# Shaping a minibinder against a Rhodobacterales sulfurtransferase

The target is a sulfurtransferase from Rhodobacterales, or possibly one domain of it: MFNLKALFGTGLDAADAIEKHRNGTITVVDVRDLTEVRTSGLARGALHIPLSSLQKKADPKNPEFITDLHANACIALYCASGARSMAGKRILKKLGYQNVHNIGGLDHWRRAGGVVEAI

The starting design is a 74-residue minibinder: MSPEEILTRFKREFARYLERKMVYFLRLANKYEEKGDPERSEVFENRFFAYDRDLSALKNAYRAVMEEIREAEQ

Folding the sequences together gives this model.
């Protein structure tokens, strides 16, 4: 029996997110502040959307909506330690996003072999 | 221990405290939303964001002092 729920509803780890990101099947979002991203770099190809802006940029009715966050998109969130990406997941689910995953911190991405680029 | 090491250790420990509070109140917000009490859920969500603002203030202060230290070393 395939456990599709473990792949998309819970438990998506950073290694899975890296692979799906390379294949274009997941959108990776960094919800940290700009200062943090300038200090540490950004996961390659990730969208940078600070938590304070996430609701407006993820709401299709808002002029600032980012189309890469389409309601049916599979989205992986990371932050520094996991707390803000937990809140980000709650925000996106309330907006109607169905495939949202918290992959923890940038260090999880890096240790799983994910590329981090300076900005 | 250098001033930079002292400052970094303080920032790390205080950030951990603030993050624990953030997780605690987010879990309460989720709990009361599941119970059908959106007013109480919002109170706890607002507390989460208050701690998140405090964490941001801590990180900003840390960065400012670290920059002053680095400039003084030039």
């Amino acid at each position: 029996m395939f456990n599709l729920k473990a792949l998309f509803g819970t438990g998506l780890d950073a290694a899975d997110a890296i692979e799906k990101h390379r294949n274009g099947t997941i959108t990776v979002v960094d919800v940290r502040d700009l200062t943090e991203v300038r200090t540490s770099g950004l996961a390659r190809g990730a969208l940078h959307i600070p938590l304070s802006s996430l609701q407006k940029k993820a709401d299709p009715k808002n002029p600032e909506f980012i189309t890469d966050l389409h309601a049916n998109a599979c989205i992986a969130l990371y932050c520094a330690s996991g707390a803000r990406s937990m809140a980000g997941k709650r925000i996106l689910k309330k907006l109607g996003y169905q495939n949202v995953h918290n992959i923890g911190g940038l260090d999880h991405w890096r240790r799983a072999g994910g590329v981090v680029e300076a900005i | 221990m250098s001033p930079e090491e002292i400052l970094t250790r303080f920032k790390r420990e205080f950030a951990r405290y603030l993050e624990r509070k953030m997780v605690y109140f987010l879990r309460l917000a989720n709990k009361y939303e599941e119970k059908g009490d959106p007013e109480r859920s919002e109170v706890f969500e607002n507390r989460f964001f208050a701690y998140d603002r405090d964490l941001s203030a801590l990180k900003n202060a840390y960065r400012a002092v670290m920059e002053e230290i680095r400039e003084a070393e030039q």

The target site has a nonpolar middle, made of Leu51, Ala83, Met86 and Ala87. On one side are the target's positively charged Arg90 and Lys94, and on the other a mixed polar patch of Asp33, Thr35, Glu36, Ser81 and Arg84. The binder lays two helices across this surface.

All structures and binding outcomes here come from computation, not experiment. Each mutant is built from, and compared with, the best design so far, called the current lead.

## 1. L26F, E33M and E45V

With L26F, E33M and E45V, predicted binding is far weaker. In the starting design, binder Leu26 rests against target Met86 and Ala87, while binder Glu33 and Glu45 form salt bridges with target Arg90 and Lys94. The mutant cannot be placed reliably on the target. Crowding by the ring and loss of the acids are both plausible causes.

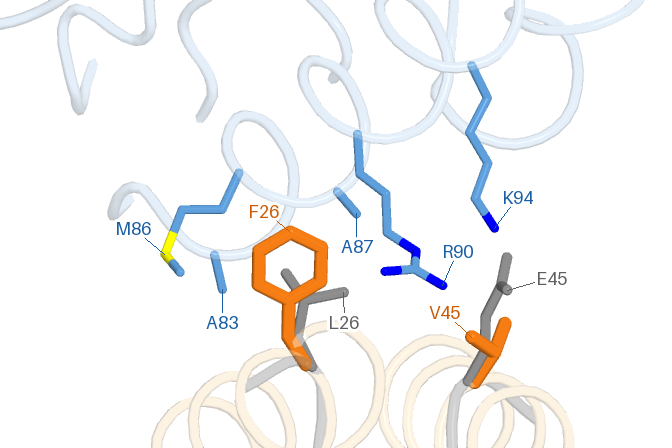
L26F and E45V are overlaid on the starting pose near target Met86, Ala87, Arg90 and Lys94, with old side chains gray, new ones orange and target residues blue. These views use one predicted model apiece and draw its polar contacts as dashes; only those that persist from model to model count as bonds in the text.

## 2. A15K and E33D

A15K with E33D leaves predicted binding about the same. Binder position 15 makes no lasting contact as alanine or lysine. At binder position 33, the shorter aspartate keeps its negative charge within reach of target Arg90 and Lys94. The starting design remains the current lead.

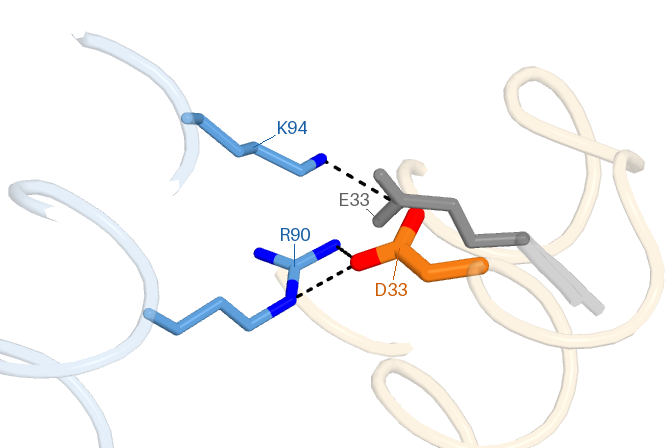
E33D is shown with target Arg90 and Lys94.

## 3. L26I

L26I gives a better predicted binder and becomes the current lead. On the binder's first helix, isoleucine keeps leucine's contacts with target Met86 and Ala87 and adds Ala83 and Arg90. It is the same size but branches nearer the backbone, a shape that seems to suit this patch.

Other contacts shift too. Binder Phe48 meets target Arg84 and binder Phe49 meets target Ile91, while binder Glu19 loses its hydrogen bond to target Ser81.

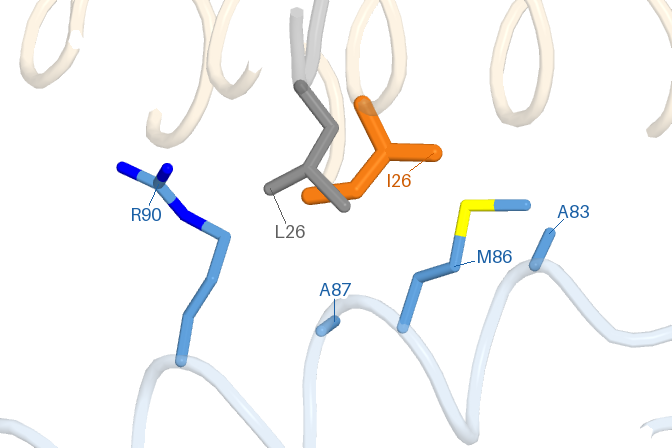
L26I is shown with target Ala83, Met86, Ala87 and Arg90.

## 4. V23M and K59N

Adding V23M and K59N makes predicted binding much stronger, and both are carried forward. Binder Val23 only grazes target Ala83, whereas the longer methionine lies across Gly82, Ala83 and Met86.

On the second helix, binder Lys59 pairs with target Asp33 but sits near the like charge of target Arg84. Neutral asparagine hydrogen-bonds to that aspartate and touches target Thr35 and Glu36. Fuller packing and reduced repulsion may both help, but their shares cannot be separated.

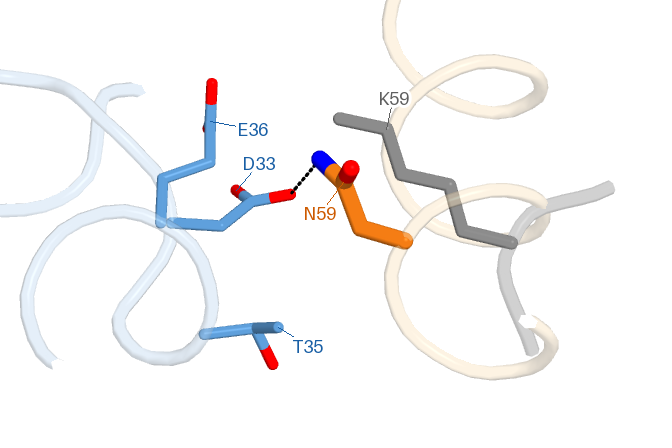
K59N is shown with target Asp33, Thr35 and Glu36.

## 5. D52L and R63Q

The D52L and R63Q mutant is predicted to bind about as well as the current lead, which stays. Binder Leu52 settles against target Arg84, which the aspartate only brushed, and binder Gln63 gives up a faint contact with target Thr35. Polar contacts lost at binder Glu45 and Asn59 may offset the added packing.

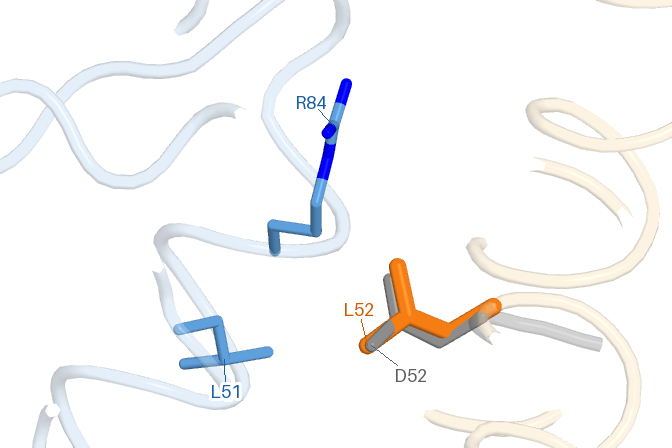
D52L is shown with target Leu51 and Arg84.

## 6. R20G

R20G has essentially no effect on predicted binding and is not kept. Neither residue at binder position 20 steadily touches the target. Glycine generally makes helices less stable, but no cost is apparent here.

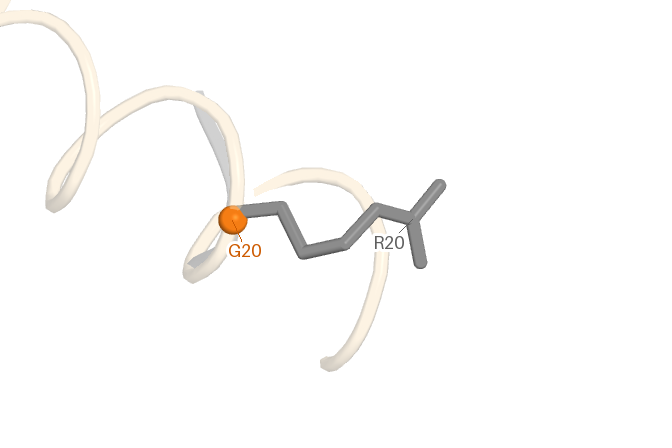
R20G is shown with no target residue near enough to draw.

## 7. E33Q, E45N and L55I

Together, E33Q, E45N and L55I are predicted to destabilize the complex greatly. Binder Gln33 trades a salt bridge with target Arg90 for a hydrogen bond to Lys94. Binder Asn45 hardly reaches target Arg90, where glutamate paired with it and with Lys94. Binder position 55 skims target Arg84 either way, so the lost negative charge is the likeliest cause.

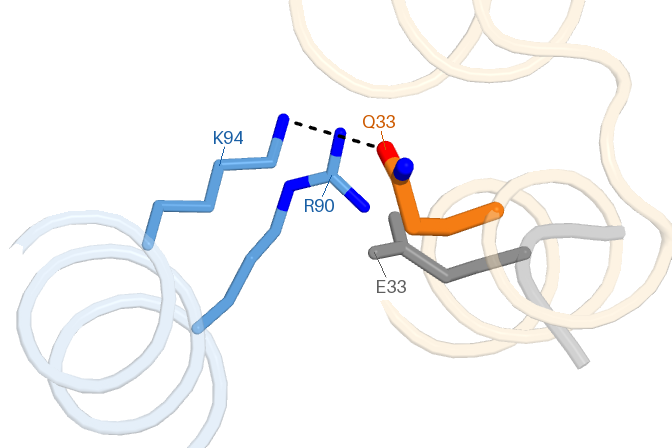
E33Q is shown with target Arg90 and Lys94.

## 8. N59D

N59D yields a poorer predicted binder. Binder Asp59 hydrogen-bonds to target Thr35 but loses asparagine's contacts with target Asp33 and Glu36. Because the shape hardly changes, repulsion from those acids is a reasonable explanation.

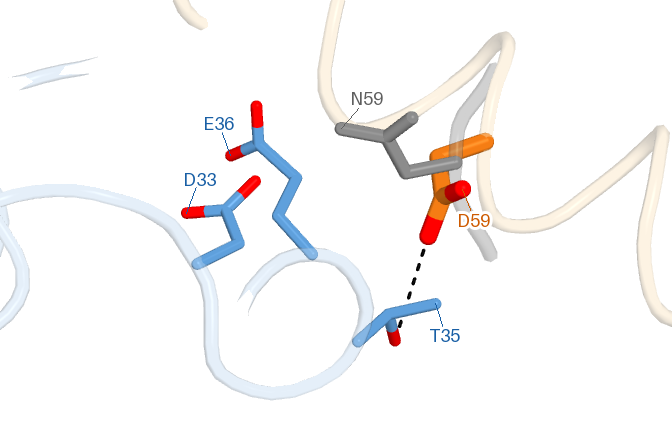
N59D is shown with target Asp33, Thr35 and Glu36.

## 9. E19Q, A29E and F48L

Predicted binding is much weaker with E19Q, A29E and F48L. In the current lead, binder Glu19 again hydrogen-bonds to target Ser81 and also forms a salt bridge with Arg84. Glutamine keeps only the hydrogen bond. Binder Leu48 retains just target Ala87 from the broad patch under the phenylalanine.

Binder Glu29 gains salt bridges to target Arg90 and Lys94, but binder Glu45 loses its link to that arginine, so the acids may compete. No single mutation can be assigned the blame.

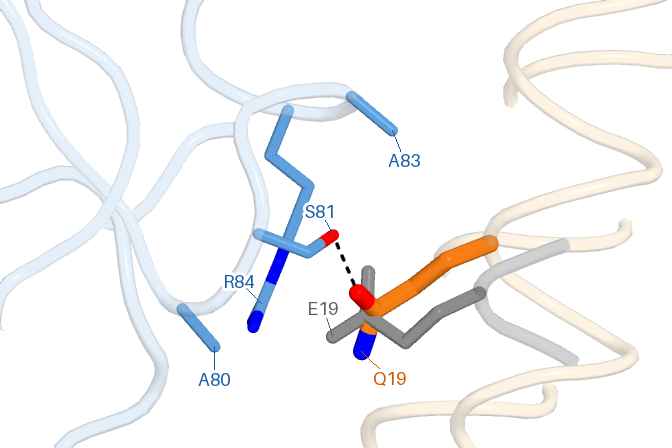
E19Q is shown with target Ala80, Ser81, Ala83 and Arg84.

## 10. F48Y and S56G

F48Y with S56G makes a far poorer predicted binder. Binder Tyr48 covers the same target residues as phenylalanine, while binder Gly56 loses serine's hydrogen bond to target Asp33. Binder Glu19 also lets go of target Ser81 and Arg84. The missing bonds, a more flexible helix or a poorly accommodated tyrosine hydroxyl could each contribute.

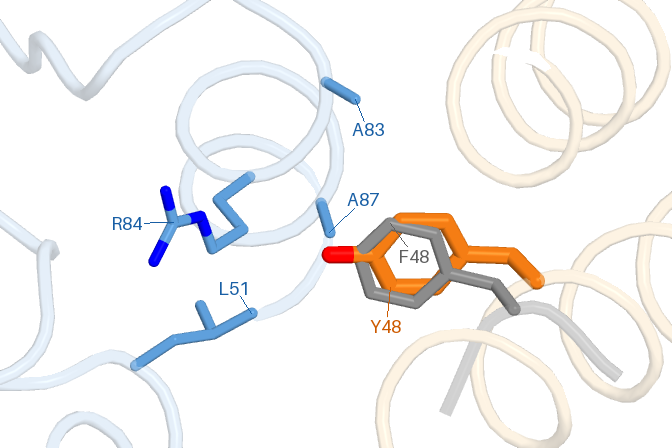
F48Y is shown with target Leu51, Ala83, Arg84 and Ala87.

## 11. S41V

Predicted binding holds steady with S41V, and the current lead is unchanged. Valine cannot make the side-chain hydrogen bond from binder Ser41 to target Arg90. That bond appears dispensable, perhaps because binder Glu33 and Glu45 already engage the arginine.

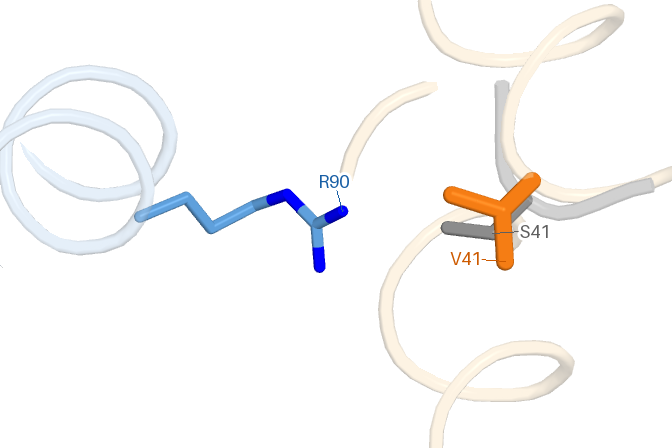
S41V is shown with target Arg90.

## 12. F48V

F48V is predicted to leave the complex about as stable, and it is not adopted. Binder Phe48 spans target Leu51, Ala83, Arg84 and Ala87, whereas valine only just reaches Ala87. Neighbors may compensate: binder Phe49 picks up target Ile91, and binder Asp52 contacts target Leu51 and forms a salt bridge with Arg84. Losing the ring is therefore unlikely to explain mutant 9 by itself.

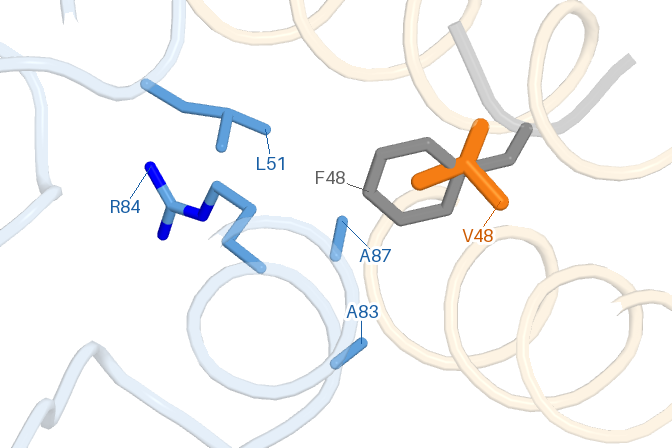
F48V is shown with target Leu51, Ala83, Arg84 and Ala87.

## 13. A15H, M22L and D52N

A15H, M22L and D52N are together predicted to stabilize the complex, and this mutant becomes the current lead. Binder His15 hydrogen-bonds to target Glu36, where alanine had no steady partner. Binder Leu22 lies against target Arg84 as methionine did, and binder Asn52 stays at the fringe of target Leu51 and Arg84.

The histidine bond is the most visible gain, but binder Leu55 also packs more closely with target Arg84, and the credit belongs to the set.

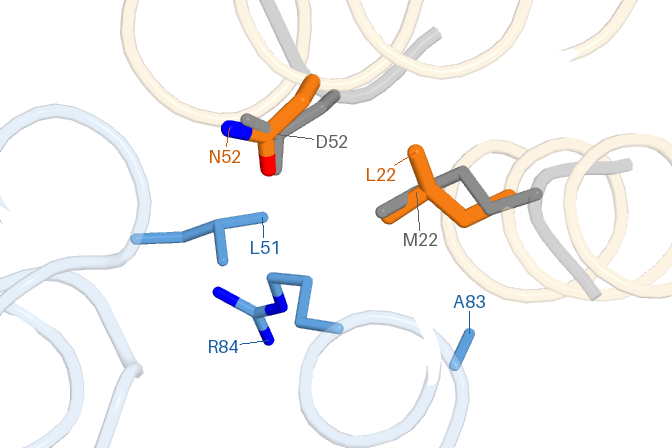
M22L and D52N are shown with target Leu51, Ala83 and Arg84.

## 14. Y32M and S56T

Y32M and S56T produce a comparable predicted binder, so neither is kept. Binder position 32 has no persistent target contact in either form. Binder Thr56 preserves the hydrogen bond to target Asp33 and adds some packing, suggesting that either small hydroxyl side chain serves.

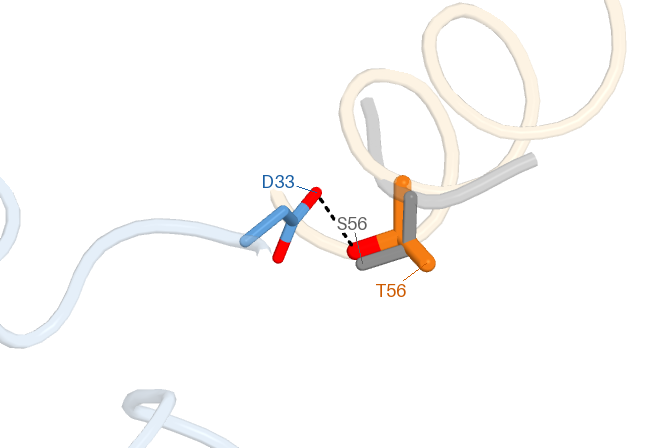
S56T is shown with target Asp33.

## 15. I26W, F49K and N59K

With I26W, F49K and N59K, predicted binding is far weaker. No dependable bound arrangement emerges, so only the old contacts offer clues. Tryptophan may be too large for the space binder Ile26 fills over target Ala83, Met86 and Ala87. Binder Lys49 puts a charge where phenylalanine met target Leu51, and binder Lys59 may restore the repulsion with target Arg84.

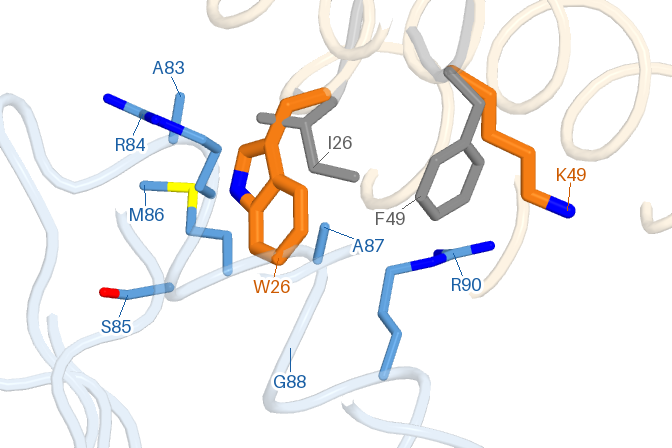
I26W and F49K are overlaid on the current lead's pose near target Ala83, Arg84, Met86, Ala87 and Arg90.

## 16. I26L and F49L

The I26L and F49L mutant is a much poorer predicted binder. Binder Leu26 loses target Ala83, binder Leu49 no longer holds target Leu51, and binder Phe48 slips off target Ala83 and Arg84. Mutant 3 suggests that returning to leucine at position 26 explains part of the drop, but the cost of F49L alone is unknown.

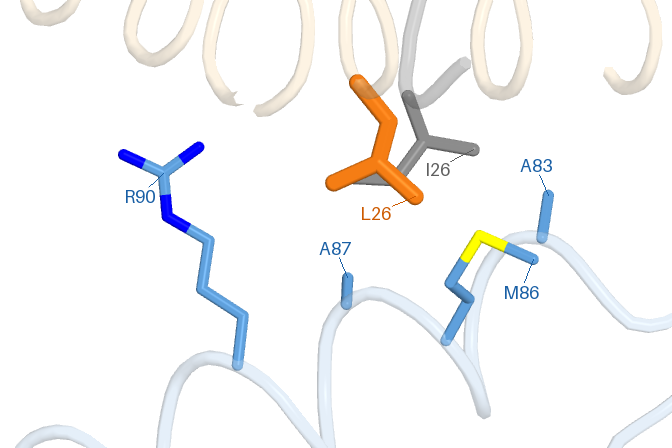
I26L is shown with target Ala83, Met86, Ala87 and Arg90.

## The final design

Mutant 13 is the best overall, with far stronger predicted binding than the start and a confidently modelled interface. It carries A15H, M22L, V23M, L26I, D52N and K59N.

Its sequence is: MSPEEILTRFKREFHRYLERKLMYFIRLANKYEEKGDPERSEVFENRFFAYNRDLSALNNAYRAVMEEIREAEQ

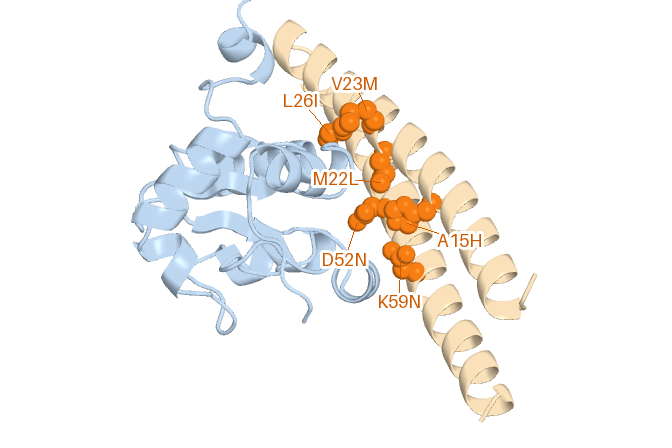
The final complex is shown with the target pale blue, the binder pale orange and side chains that differ from the start as orange spheres.

## What this target wants from a binder

Over the target's nonpolar middle, the predictions favor well-fitted hydrophobic side chains. Isoleucine at binder position 26 has the most direct support, accompanied by Met23 and Phe49. Binder Phe48 covers a broad area, although valine is tolerated there.

Facing target Arg90 and Lys94, they favor acids at binder positions 33 and 45. At the mixed polar patch, they favor neutral hydrogen-bonding groups: asparagine at binder position 59, serine or threonine at 56, and possibly histidine at 15. Binder Glu19 complements target Ser81 and Arg84.

The predictions argue against aspartate at binder position 59. Less directly, since these mutations came in combinations, they also disfavor large aromatics at 26, replacing Phe49, neutralizing the acids at 33 and 45 together, and glycine at 56 alongside tyrosine at 48.